Researcher: The target is the iron-sulfur cluster assembly SufBD family protein PH0883 from Pyrococcus horikoshii: MLLNGEDGSMTIKINHVKEYEALVEIYKKEGLDTSLFGNRIAAIIISGDKIIGLNSVPGVKIRGEEVENGVKADIEIADNVKLPFPIHLCTGYLRSEGYQKVIFNIKIGKNSIVKFTSHCIFPYAKDFSHEALTSIKVGENSWVSYEDEHIHGEGVRMISKTEIELNKNARYTGKFSLTKHRAKELKLEMIANLGERSVLELESKVKAVKDDSVEVREVAYLKGAYSRANLKSTVIAFDEARANVVNEAYGFGDYAKGHVECHEIVKGNADVQTVPLLRVKNDKAELTHEASIGRINEAQLMQLMAKGLTDEEATELIIRGLLGEY

The starting nanobody, numbered sequentially, is: EVQLVESGGGLVQPGGSLTLSCAASGFTFSSYALGWYRQAPGKKRELVAGITSGGTTVYMDSVKGRFTISRDNAKNSVYLQMNSLRAEDTAVYYCAAKLWHRPGWDYWGQGTLVTVSS

Modeller: All structures and outcomes here are computed rather than measured, with each change judged by its predicted effect on the interface.

Researcher: The first round puts p.Ile51Glu into the binder's CDR2. What happens?

Modeller: Computed binding stays about level. Isoleucine and glutamate both only graze target Met302, which may explain why such different side chains fare alike. Binder Thr52 and Trp100 gain some packing, to no evident benefit. The starting design remains the baseline, the best design so far.

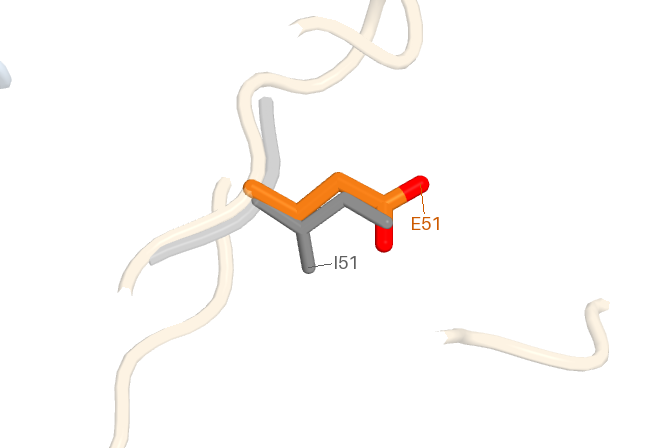
The p.Ile51Glu site, with the old binder overlaid on the new pose, the old side chain gray and the new orange; target residues, blue in close-ups, are too distant to appear. Throughout, dashed lines are the polar contacts of just the one model drawn; the text counts only contacts that most of the models share.

Researcher: What about p.His101Phe, in CDR3?

Modeller: Computed binding goes up slightly, making this the baseline. Histidine hardly reaches target Lys267, whereas phenylalanine rests against both Lys267 and Gly268. The larger, less polar ring probably covers this target loop better.

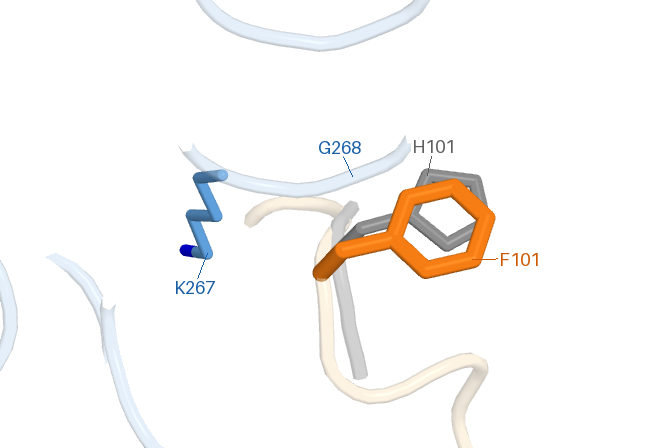
The p.His101Phe replacement beside target Lys267 and Gly268, with the old binder overlaid on the new pose.

Researcher: Next come p.Lys64Glu in the framework and p.Phe101Tyr.

Modeller: Together they raise computed binding, and both are kept. Tyrosine preserves the ring's packing and adds a backbone hydrogen bond with target Lys267. Binder position 64 has no stable contact before or after, although in the starting design its lysine lies near the like-charged target Lys307. Either the new bond or reduced repulsion could contribute.

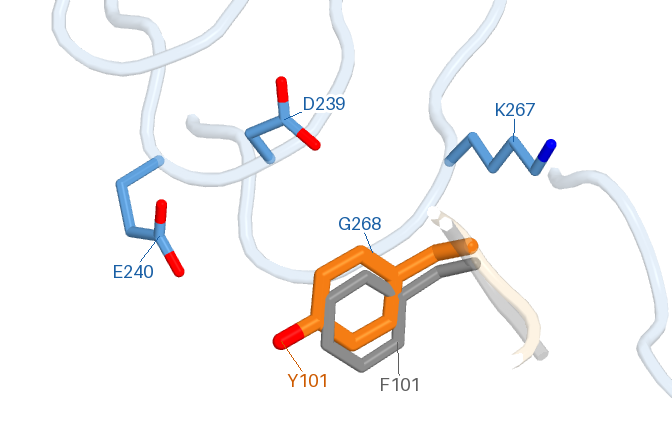
The p.Phe101Tyr replacement with target Asp239, Glu240, Lys267 and Gly268.

Researcher: And p.Ala33Ser in CDR1, with the reversal p.Glu64Lys?

Modeller: There is little change in computed binding, so the baseline stands. Serine keeps alanine's contact with target Met302 and adds a hydrogen bond to Glu298 on the same helix. Lys64 brushes target Gln303, with which binder Tyr59 gains a backbone hydrogen bond. The extra bonds bring no net gain, though the two replacements could be offsetting each other.

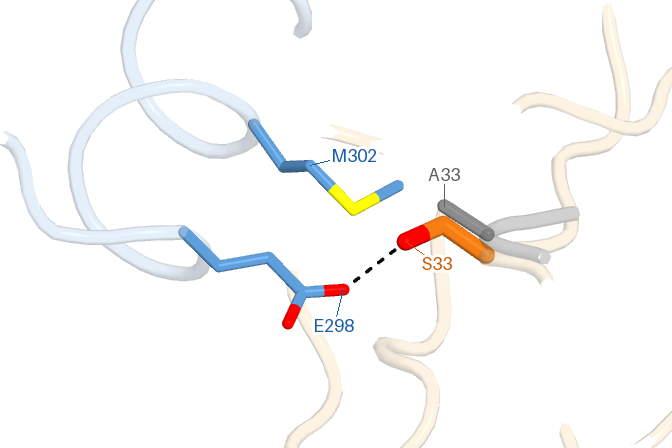
The p.Ala33Ser replacement with target Glu298 and Met302.

Researcher: How does p.Ala33Thr fare alongside p.Gly104Asn in CDR3?

Modeller: Computed binding holds steady, and neither is carried forward. Threonine hydrogen-bonds to target Glu298 while still lying against Met302. Asn104 gives up glycine's backbone hydrogen bond with target Asp311 and only skims Glu312. Elsewhere, binder Trp100 gains packing with target Leu301, and binder Arg102 a salt bridge with Glu240, but binder Thr52 leaves Ala299 and Ser53 loses a hydrogen bond to Glu298. Gains and losses plausibly cancel.

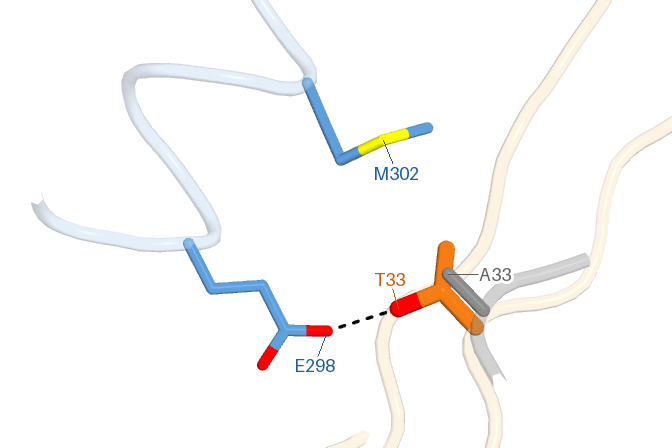
The p.Ala33Thr replacement with target Glu298 and Met302.

Researcher: Suppose p.Ala33Thr comes with p.Ser53Arg in CDR2 instead.

Modeller: Computed binding goes up, and the pair enters the baseline. Ser53 offers target Glu298 only hydrogen bonds. Arginine retains the backbone bond, lays its long side chain against the glutamate and forms a salt bridge with it. Thr33 again bonds to Glu298 and contacts Met302. Giving this acid both a positive charge and a hydroxyl partner is a likely reason for the gain.

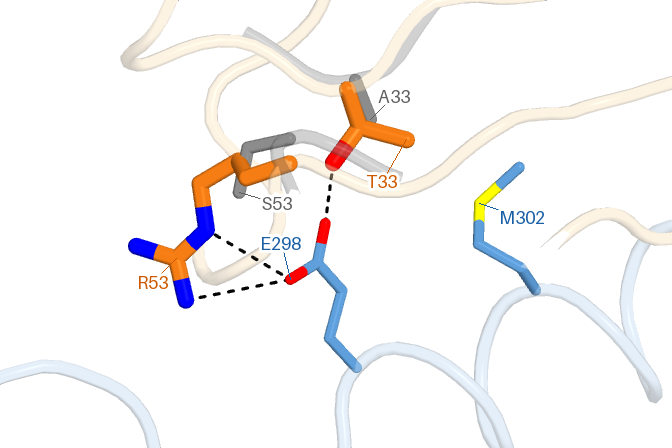
The p.Ser53Arg and p.Ala33Thr replacements with target Glu298 and Met302.

Researcher: What does p.Thr33Ser do on its own?

Modeller: It sends computed binding down slightly, so threonine stays. Serine still hydrogen-bonds to target Glu298, but the packing against Met302 is lost. Threonine's extra methyl group seems useful in this setting, although serine does reach Met302 in the earlier design.

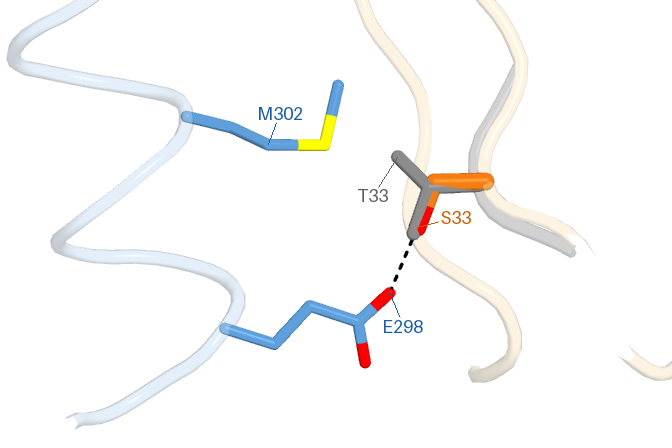
The p.Thr33Ser replacement with target Glu298 and Met302.

Researcher: And p.Ser31Lys, also in CDR1?

Modeller: Computed binding is essentially unchanged, and the baseline keeps serine. Neither side chain holds a contact with the target, so the added charge has no apparent partner. Small contact gains by binder Trp100 and Tyr101 at target Gly268 and Lys267 make no clear difference.

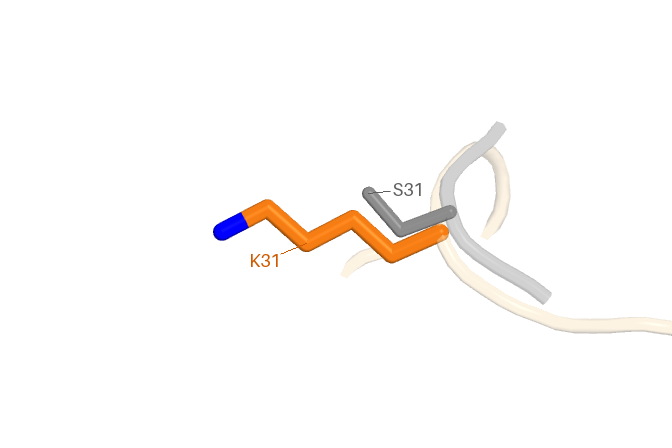
The p.Ser31Lys replacement, with no target residue near enough to show.

Researcher: The next round combines p.Thr52Asn, p.Arg53His and p.Tyr101Asn.

Modeller: Computed binding goes down sharply, and all three are dropped. The binder cannot be placed reliably, so its new contacts are unknown. In the baseline, Thr52 sits against target Glu298 and Ala299, Arg53 pairs with Glu298, and Tyr101 covers Asp239, Lys267 and Gly268. Histidine is shorter than arginine and mostly neutral, and asparagine lacks tyrosine's ring. Two patches may therefore weaken at once, but no single replacement can be blamed.

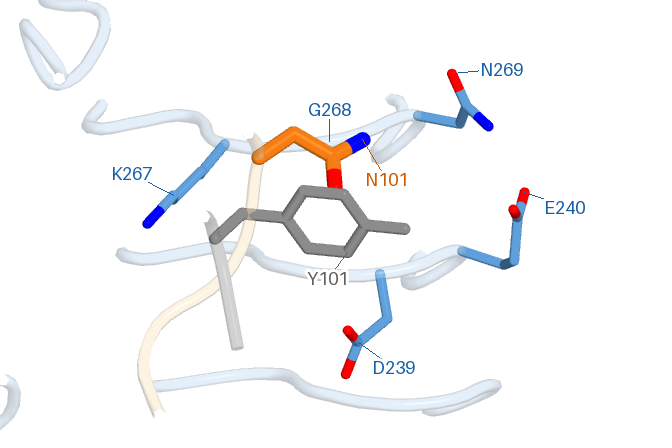
The p.Tyr101Asn replacement with target Asp239, Glu240, Lys267, Gly268 and Asn269.

Researcher: Within CDR3, what comes of p.Trp100Glu, p.Pro103Asn and p.Gly104Arg?

Modeller: A large fall in computed binding, which leaves the baseline as it is. Tryptophan spans target Lys267, Ile296 and Glu298, while glutamate meets only Glu298, a like charge. Asn103 trades proline's packing on target Glu312 for contact and a hydrogen bond with Lys267, and Arg104 loses the backbone bond with Asp311. Binder Thr52 and Arg53 also lose contacts with Glu298. New polar links from binder Lys98 and Tyr101 do not compensate, perhaps because so much packing is gone.

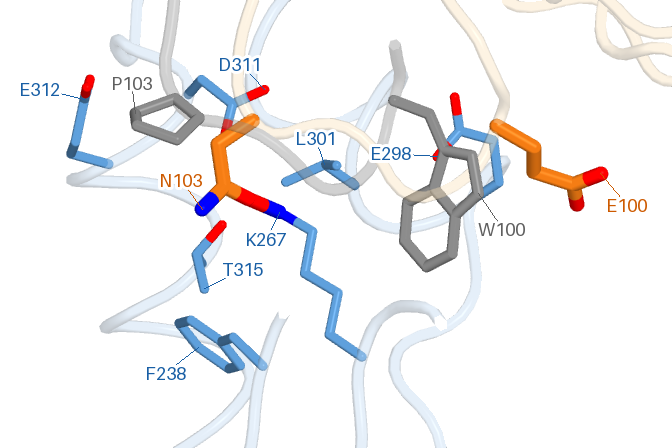
The p.Trp100Glu and p.Pro103Asn replacements amid target residues including Lys267, Glu298, Leu301, Asp311 and Glu312.

Researcher: How about p.Ser31Arg, p.Arg102Lys and p.Gly104Asn?

Modeller: This set nudges computed binding up and becomes the baseline. Arg102 only grazes target Asp239 and Asp311, whereas lysine forms a salt bridge with Asp239. Arg31 finds no lasting partner, and Asn104 again gives up the backbone bond with Asp311. However, binder Pro103 now rests on that aspartate, and Tyr101 regains its backbone bond with target Lys267. The charge pairing may help, though its share is not isolated.

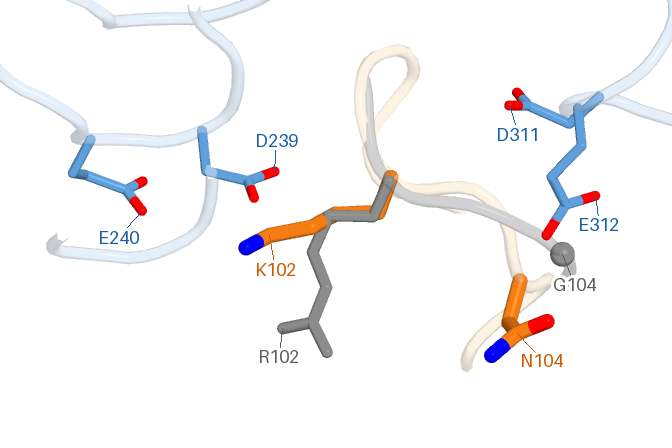
The p.Arg102Lys and p.Gly104Asn replacements with target Asp239, Glu240, Asp311 and Glu312.

Researcher: What follows from p.Val58Leu in CDR2, with p.Trp100Arg and p.Pro103Asn?

Modeller: Computed binding goes far down, and none is kept. No dependable pose emerges, so only the old contacts offer clues. Val58 fits against target Met302, Gln303 and Ala306. Trp100 stretches across target Lys267, Gly268, Ile296, Glu298 and Leu301, and Pro103 lies on Asp311 and Glu312. Leucine may crowd the helix, arginine may substitute poorly for a broad ring, and losing proline may loosen CDR3.

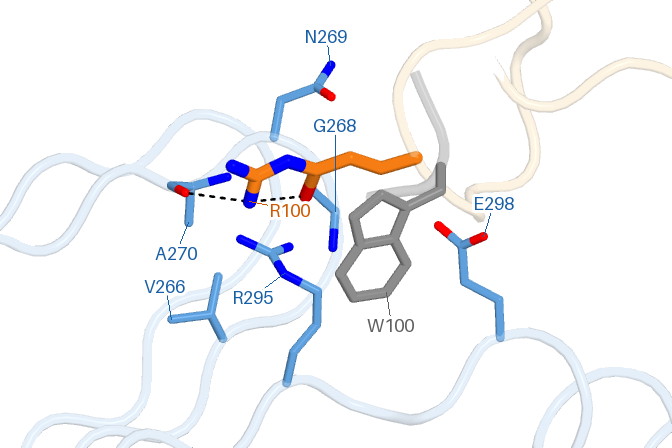
The p.Trp100Arg replacement, with the old binder overlaid on the new pose, near target residues including Val266, Gly268, Arg295 and Glu298.

Researcher: And p.Trp100Ile with p.Lys102Arg?

Modeller: Computed binding drops steeply, with no trustworthy pose, and the baseline is retained. The replacements remove tryptophan's wide packing surface and the lysine that pairs with target Asp239. Since earlier baselines accommodate Arg102, losing Trp100 is the likelier cause. Isoleucine is hydrophobic too, which suggests that size and flat shape matter here.

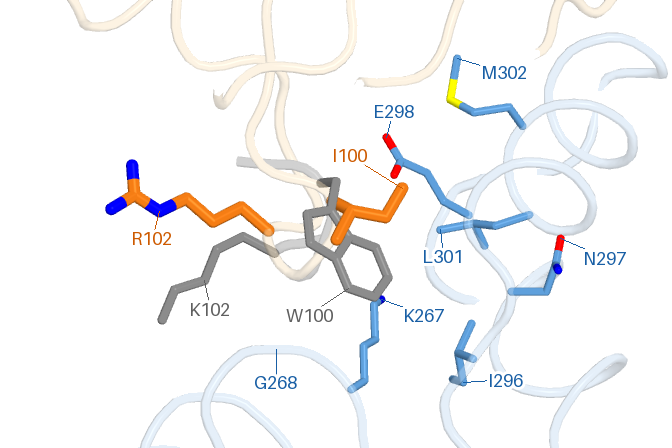
The p.Trp100Ile and p.Lys102Arg replacements with target residues including Lys267, Gly268, Ile296, Glu298 and Leu301.

Researcher: What about p.Arg31Lys, p.Leu99Ile in CDR3, and p.Lys102Arg?

Modeller: Computed binding goes up a little, and all three join the baseline. Position 102 switches its salt bridge from target Asp239 to neighbouring Glu240, and binder Tyr101 gains packing against target Asn269. Positions 31 and 99 have no persistent target contact before or after. The contacts do not settle which replacement is responsible.

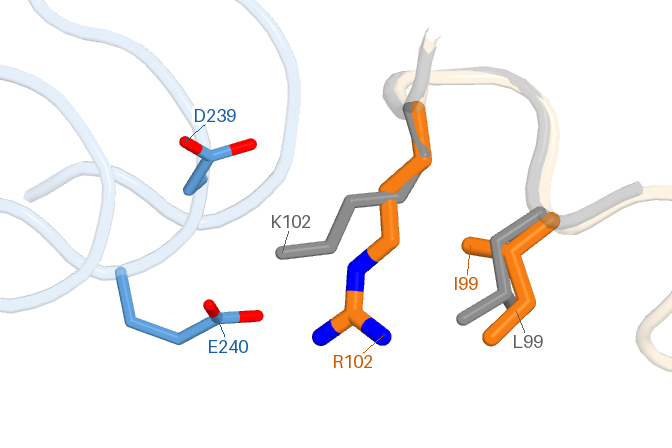
The p.Lys102Arg and p.Leu99Ile replacements with target Asp239 and Glu240.

Researcher: Which design is best overall?

Modeller: That latest baseline, which differs from the start by p.Ser31Lys, p.Ala33Thr, p.Ser53Arg, p.Lys64Glu, p.Leu99Ile, p.His101Tyr and p.Gly104Asn. Its computed binding is far above the starting design's, although confidence in the predicted interface is only moderate. Its sequence is: EVQLVESGGGLVQPGGSLTLSCAASGFTFSKYTLGWYRQAPGKKRELVAGITRGGTTVYMDSVEGRFTISRDNAKNSVYLQMNSLRAEDTAVYYCAAKIWYRPNWDYWGQGTLVTVSS

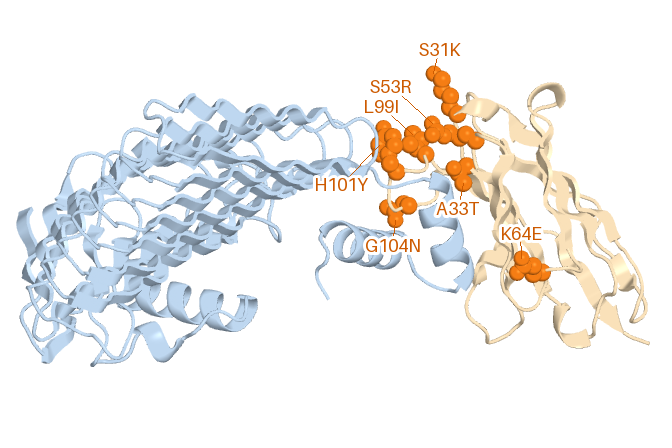
The whole final complex, with the target pale blue, the binder pale orange and side chains that differ from the start as orange spheres.

Researcher: So what does this target want from a binder?

Modeller: The predictions favor surrounding target Glu298 with arginine at binder position 53 and threonine at 33. Along the same helix, binder Leu47, Thr52, Thr56, Val58 and Trp105 cover a largely nonpolar face that includes Ala299, Met302, Met305 and Ala306, though none of these binder residues is tested alone.

In CDR3, they favor tryptophan at 100, a large aromatic such as tyrosine at 101 against the target's Lys267 to Asn269 stretch, and a positive side chain at 102 for target Asp239 or Glu240. The best design also keeps Pro103 against target Asp311 and Glu312, and has salt bridges from binder Lys98 to Asp311 and from binder Asp61 to Lys307. Binder position 31 accepts serine, lysine or arginine, and 104 tolerates asparagine.

The predictions argue most against replacing Trp100, since every round that does so sharply lowers computed binding, albeit always alongside other replacements. They also disfavor changing Thr52, Arg53 and Tyr101 together, or counting on added hydrogen bonds to make up for lost packing.